# Substitutions in an antibody Fv modelled against a DUF1318 protein

Target, a DUF1318 domain-containing protein from Nitrincola (residues unprefixed): MLHSSQRYLWVLLLLLLSLPAWAQSLDQAKSQGLVGEQLNGYVGIVTRSPSNELRALVTDVNQKRRALYQRSAQDASVALDVFEARAGQRLQERARPGEYIQDANGQWRRK

Starting Fv (heavy and light chains prefixed H: and L:, each numbered sequentially): VH: EVQLVQSGAEVKKPGESLKISCKGSGYTFTDSYMGWVRQMPGKGLEWMGIINISKDATRYSPSFQGQVTISADKSITTAYLQWSSLKASDTAMYYCARTEGLGNWLSMDLWGQGTLVTVSS VL: DIVMTQTPLSSPVTLGQPASISCRSSQSLDAYGLIDALSWLQQRPGQPPRLLIYEVDELFSGVPDRFSGSGAGTDFTLKISRVEAEDVGVYYCMQNLRLPLTFGGGTKVEIK

Folding the sequences together gives this model.
Amino acid sequence: MLHSSQRYLWVLLLLLLSLPAWAQSLDQAKSQGLVGEQLNGYVGIVTRSPSNELRALVTDVNQKRRALYQRSAQDASVALDVFEARAGQRLQERARPGEYIQDANGQWRRK
Amino acid sequence: EVQLVQSGAEVKKPGESLKISCKGSGYTFTDSYMGWVRQMPGKGLEWMGIINISKDATRYSPSFQGQVTISADKSITTAYLQWSSLKASDTAMYYCARTEGLGNWLSMDLWGQGTLVTVSS
Amino acid sequence: DIVMTQTPLSSPVTLGQPASISCRSSQSLDAYGLIDALSWLQQRPGQPPRLLIYEVDELFSGVPDRFSGSGAGTDFTLKISRVEAEDVGVYYCMQNLRLPLTFGGGTKVEIK
Repeated sequence: MLHSSQRYLWVLLLLLLSLPAWAQSLDQAKSQGLVGEQLNGYVGIVTRSPSNELRALVTDVNQKRRALYQRSAQDASVALDVFEARAGQRLQERARPGEYIQDANGQWRRK
Repeated sequence: EVQLVQSGAEVKKPGESLKISCKGSGYTFTDSYMGWVRQMPGKGLEWMGIINISKDATRYSPSFQGQVTISADKSITTAYLQWSSLKASDTAMYYCARTEGLGNWLSMDLWGQGTLVTVSS
Repeated sequence: DIVMTQTPLSSPVTLGQPASISCRSSQSLDAYGLIDALSWLQQRPGQPPRLLIYEVDELFSGVPDRFSGSGAGTDFTLKISRVEAEDVGVYYCMQNLRLPLTFGGGTKVEIK
């Protein structure tokens, strides 16, 4: 039944839109030293040999962060870049020991 | 000492106007937001709205939009909650609450002592 | 609006025993690594609310470490490891991810 396989494809696509898996994957990538928190509130790639999966993860997280920051800046009546900088500061403050954060010169360091 | 001190209890009749105050001291007033929270007798907390002090920009809960006015006077570090025409259903405790910057996602980290407003004929 | 649902409504507890309060949001509070925007407040009898925990699990200044927060997404928990007499009151969760800010209905902790 050809239409049965199309139904399973749509179910799989809906499951791929699950946000909880992204949160777990970001935490793993941070703990493995593959990515870190930049001053501007967006995730940066630390590893020199990032997989296509890691690049896709970072792009997705940063795209969703940008949408959140736009809404949050509007709610707080501040410019987007002001909110992004404050979010970046907070994300770096909360980074766990051993996770990477980036300084103003673009250098990565472990907390 | 960092604190929020609210104006005293009010007993009013329906249709009267009212403006209650919340004075912040011991911190940089313009670096913060001031929120207002209603607690009806024996009930939970309801967020009414917030003002960005430095921008003089207000946002209201949909439930309170057009029902109250939130404002601030930076020169005396005071925020206000104001009704043009009180209803008996406005009888409640009203709290002001400071939100410190963006770092806590608008968390309410400092609260006033509350102002009891009683509206009855 | 994000609806916050707390359970239980009342939590009578023997002194020295643990208490656990659940909070569920109608929408995910996930901030994509920015930490979920969930706070816990305590209101003792006759007092204003006070902040206990922000960003799910960060203890606010002056809050005893017998309080802890956990959770992610839509499901969050406040725990008191050993309830003391001063912990009597009503506990509220609050989301501060987006306006309007919204509270849970409250959980009364009392000594039995």

All structures and effects on binding were computed rather than measured.

## H:N104→V

The modelled interaction became stronger with H:N104→V. The CDR-H3 asparagine had made no persistent contact, whereas valine rested against F83, R86, A87 and R90. Covering this helical surface with a small nonpolar group probably outweighed the loss of H:L102 from R86. The variant became the baseline.

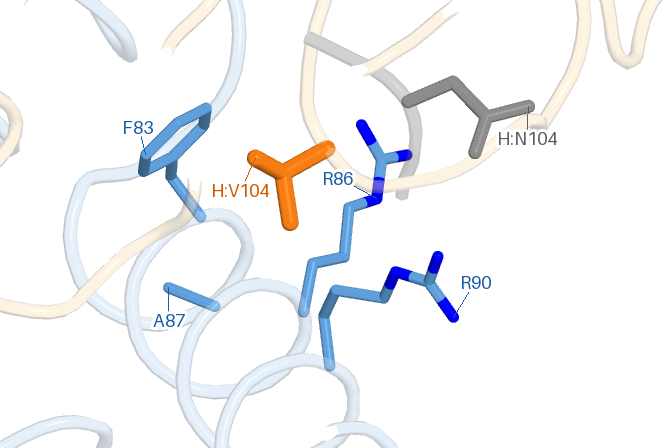
H:N104→V (old side chain gray, new orange) beside target residues F83, R86, A87 and R90 (blue). Only one of the repeated predictions is pictured each time, with dashes for its possible hydrogen bonds; the discussion ignores those that don't recur across predictions.

## L:D57→S/L:R98→F

Predicted affinity was essentially unchanged by L:D57→S/L:R98→F, and the baseline was kept. In CDR-L3, phenylalanine removed a positive charge beside R71 and reached L68. In CDR-L2, serine gave up the salt bridge to R94, while L:E58 lost its bridge to R90. Gains and losses may have cancelled.

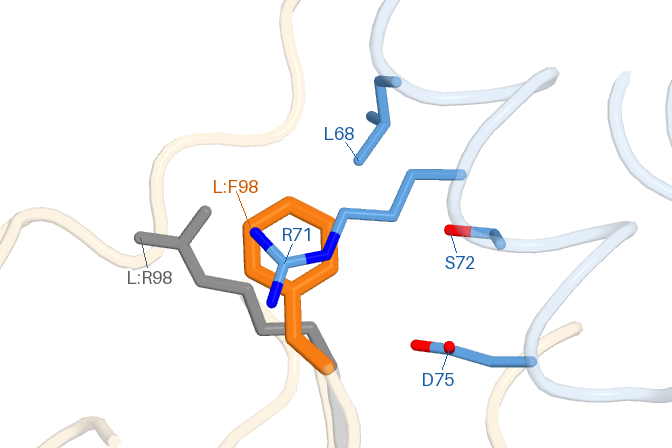
L:R98→F with target L68, R71, S72 and D75.

## H:G101→Y/H:W105→P

The calculation disfavored H:G101→Y/H:W105→P, and this CDR-H3 pair was dropped. Tryptophan had lain against L68 and F83, but proline held neither, and tyrosine, replacing a contact-free glycine, only grazed V78. Lost hydrophobic packing was a likely cause, although the substitutions were not tested separately.

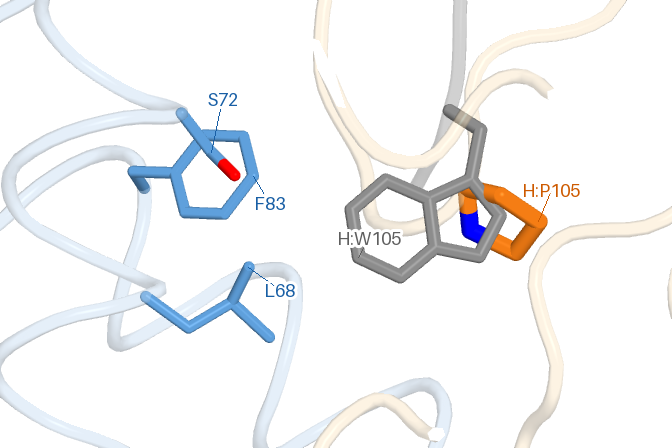
H:W105→P with target L68, S72 and F83.

## L:R98→P

Computed binding went down with L:R98→P, which was discarded. Proline still touched R71, without the like charge, and the L:L99 backbone gained a hydrogen bond to it. However, H:W105 and L:L97 left L68, and H:V104 left A87, suggesting that proline's constrained backbone disturbed the surrounding packing.

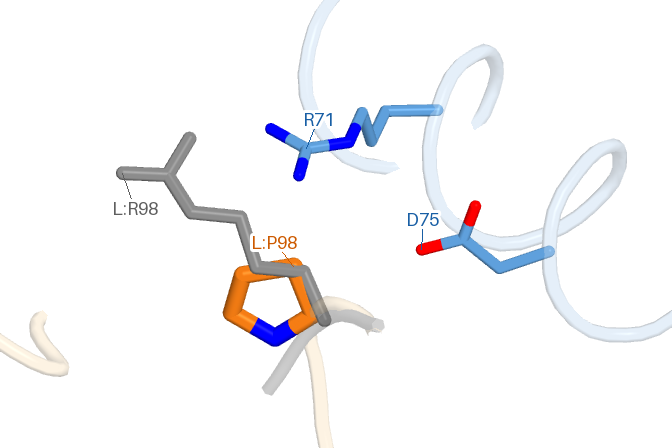
L:R98→P with target R71 and D75.

## L:I35→R/L:R98→K

L:I35→R/L:R98→K was superior by the score and became the baseline. Arginine in CDR-L1 kept isoleucine's contact with R94 but brought a like charge close to it. Lysine met R71 much as arginine had, and L:L97 lost contact with L68. These contacts did not explain the gain.

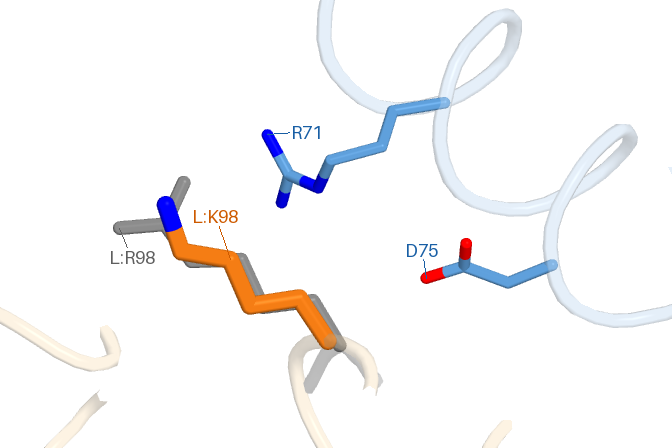
L:R98→K with target R71 and D75.

## L:L34→F

Predicted affinity was lower with L:L34→F, so leucine stayed. The ring retained this CDR-L1 position's contacts with A87, R90 and L91 and added Y69, but the salt bridge from L:E58 to R90 disappeared. The extra bulk may have been accommodated at the expense of that charge pair.

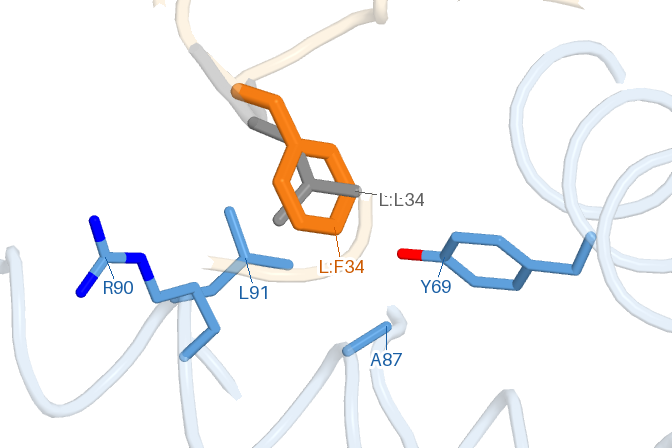
L:L34→F with target Y69, A87, R90 and L91.

## L:K98→R

The reversion L:K98→R left computed binding about level, and lysine was retained. Arginine remained near R71 without packing against it, and L:L97 regained L68. Because the two basic residues appeared interchangeable, the earlier gain probably came from L:I35→R.

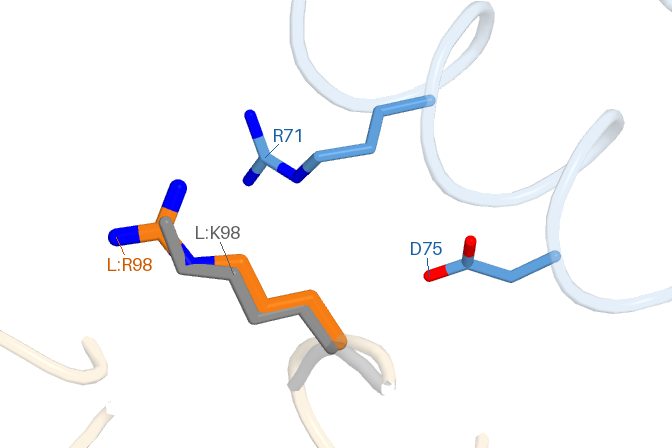
L:K98→R with target R71 and D75.

## H:N52→L/L:D30→I

The calculation was indifferent to H:N52→L/L:D30→I, which was not carried forward. Leucine in CDR-H2 still touched S77 but could not reproduce asparagine's hydrogen bonds to the A76 and S77 backbone. A new bond from H:K55 to the S77 backbone perhaps compensated. Neither L:D30 nor its replacement in CDR-L1 engaged the target steadily.

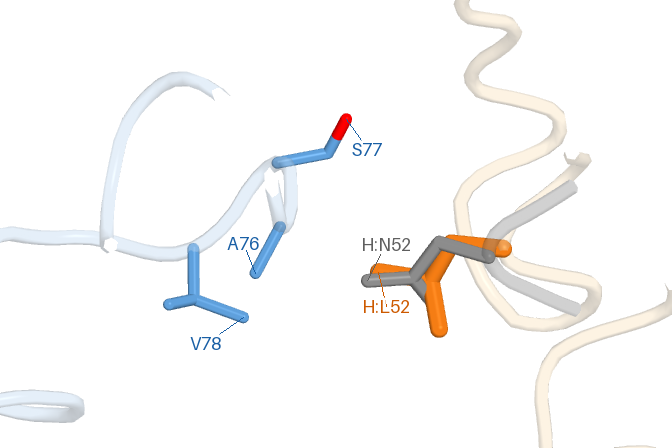
H:N52→L with target A76, S77 and V78.

## L:Y32→E

With L:Y32→E the modelled interaction was about as strong as before, and the baseline stood. Glutamate preserved the CDR-L1 tyrosine's contacts with K64, R65 and L68 and its backbone hydrogen bond to R65, although H:V104 slipped off A87. An aromatic ring therefore seemed dispensable on this largely basic patch.

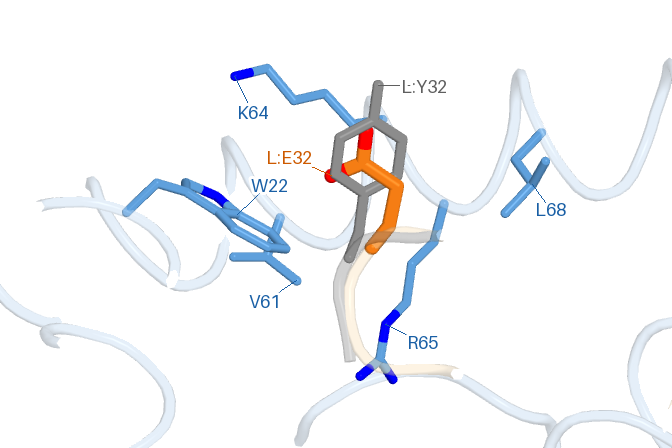
L:Y32→E with target W22, V61, K64, R65 and L68.

## L:D30→E

L:D30→E made no appreciable difference to predicted affinity and was set aside. It lengthened the side chain while keeping the charge, and neither acid formed a lasting target contact.

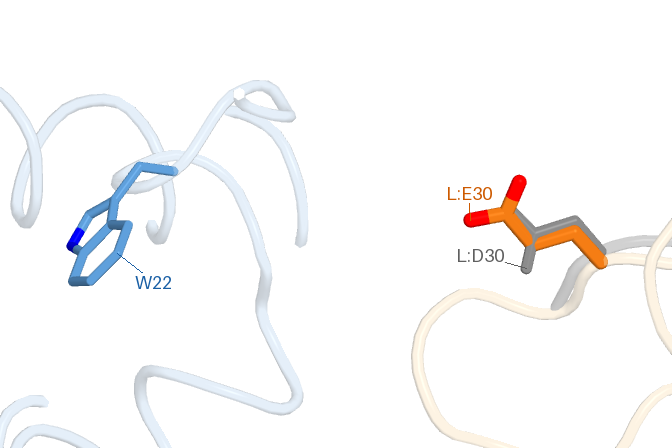
L:D30→E with target W22.

## L:A31→K/L:Y32→W

L:A31→K/L:Y32→W was inferior by the score and was not kept. Lysine packed against L68, which alanine had only brushed. Tryptophan kept K64 and the backbone bond to R65 but lost tyrosine's packing with R65 and L68. Elsewhere, H:V104 lost A87 and R90 and L:L34 lost A87, while H:L102 gained R86 and H:W105 gained F83. Two larger neighbors in CDR-L1 may have shifted the overall fit.

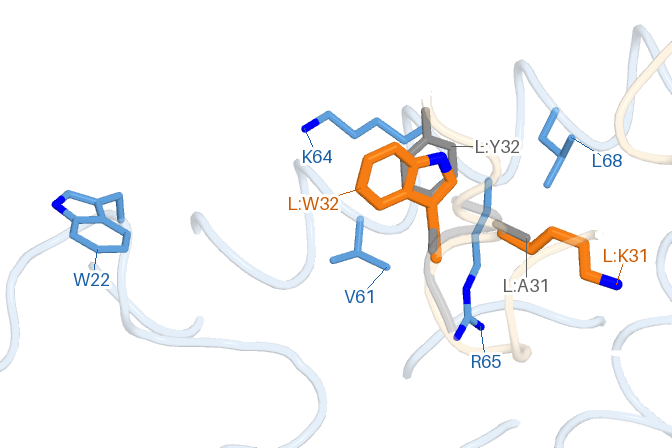
L:A31→K/L:Y32→W with target W22, V61, K64, R65 and L68.

## H:Y33→V

Computed binding held roughly steady with H:Y33→V, leaving the baseline in place. The CDR-H1 tyrosine had rested on A76 and hydrogen-bonded to its backbone, whereas valine scarcely reached it. Meanwhile, L:L34 exchanged R90 for Y69. The tyrosine's contacts apparently contributed little on balance.

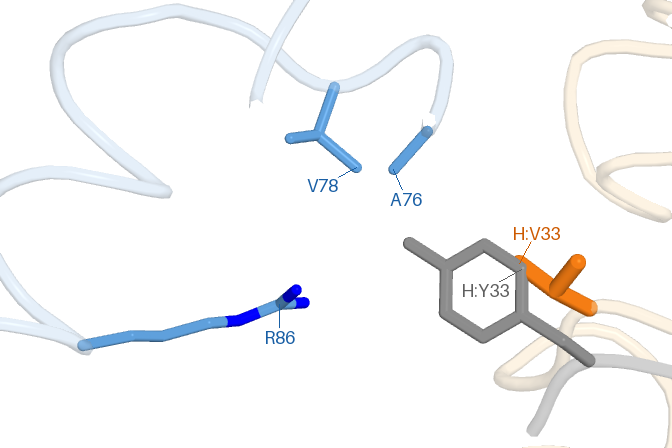
H:Y33→V with target A76, V78 and R86.

## H:G101→F/L:R35→N

Predicted affinity was higher for H:G101→F/L:R35→N, which became the baseline. Where glycine had made no stable contact, phenylalanine lay against A76, F83 and R86, and H:L106 also reached A76. Asparagine replaced the like charge beside R94 with a hydrogen bond, although L:E55 lost its salt bridge to that residue. Added packing and relieved repulsion were both plausible causes, and neither was isolated.

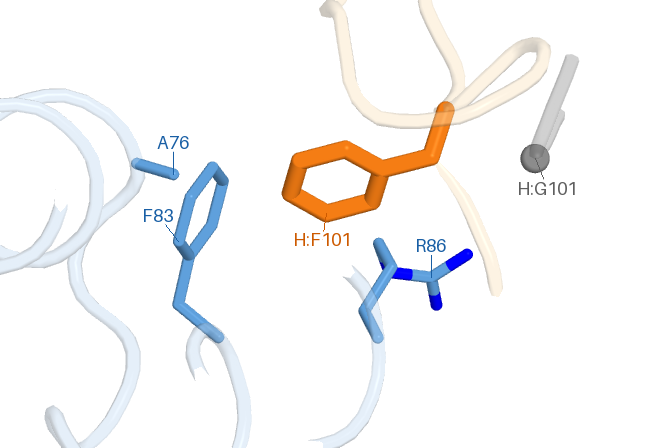
H:G101→F with target A76, F83 and R86.

## H:A57→V/H:F101→L

H:A57→V/H:F101→L was comparable to the baseline by the score and was not adopted. Valine in CDR-H2 turned a marginal contact with S77 into packing, and H:K55 joined it there. Leucine gave up the ring's contacts with A76 and F83 but kept R86, adding a backbone hydrogen bond to it, while H:V104 lost R90. These changes may have offset one another.

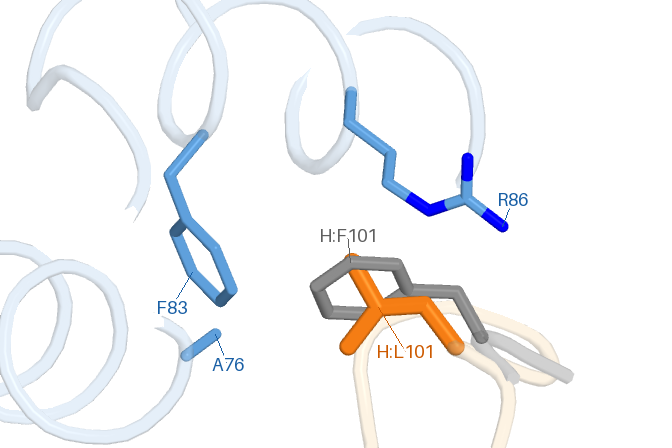
H:F101→L with target A76, F83 and R86.

## L:Y32→F/L:L99→D

The calculation neither favored nor disfavored L:Y32→F/L:L99→D, so the baseline remained. Phenylalanine reproduced tyrosine's contacts. Aspartate in CDR-L3 lost leucine's packing and backbone hydrogen bond with D75 and placed a negative charge nearby. H:R59 moved from Q74 and S77 to D75, possibly making up the loss.

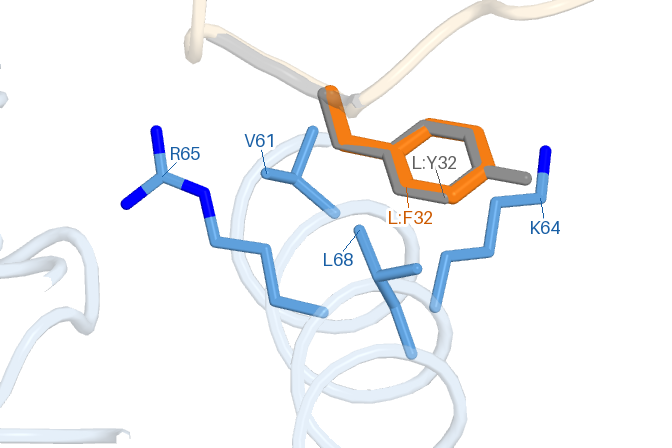
L:Y32→F with target V61, K64, R65 and L68.

## H:G101→F/H:N104→V/L:I35→N/L:R98→K

The best design overall carried these four substitutions. Its predicted affinity was far higher than that of the starting Fv, and its interface was modelled with confidence.

Final sequence: VH: EVQLVQSGAEVKKPGESLKISCKGSGYTFTDSYMGWVRQMPGKGLEWMGIINISKDATRYSPSFQGQVTISADKSITTAYLQWSSLKASDTAMYYCARTEFLGVWLSMDLWGQGTLVTVSS VL: DIVMTQTPLSSPVTLGQPASISCRSSQSLDAYGLNDALSWLQQRPGQPPRLLIYEVDELFSGVPDRFSGSGAGTDFTLKISRVEAEDVGVYYCMQNLKLPLTFGGGTKVEIK

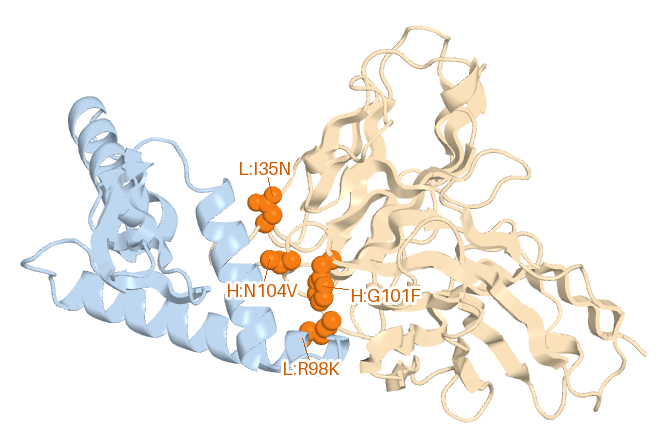
The whole final complex, with the target pale blue, the binder pale orange and side chains that differ from the start as orange spheres.

The predictions favored nonpolar cover for the target helix spanning F83 to L91. The clearest case was valine at H:104, with leucine preferred over phenylalanine at L:34. Paired substitutions gave less direct support for phenylalanine or leucine at H:101 and for tryptophan at H:105, which met L68. In the best design, the acidic L:E55 and L:E58 paired with R90, while L:E58 and the neutral, polar L:N35 engaged R94.

Other contacts were more permissive. L:32 accepted tyrosine, phenylalanine or glutamate against K64, R65 and L68, L:98 accepted lysine or arginine, and the hydrogen bonds along Q74 to S77 could be rearranged at little computed cost. The calculations argued against proline at L:98 and an aromatic ring at L:34. They also disfavored two pairs: proline at H:105 with tyrosine at H:101, and lysine at L:31 with tryptophan at L:32.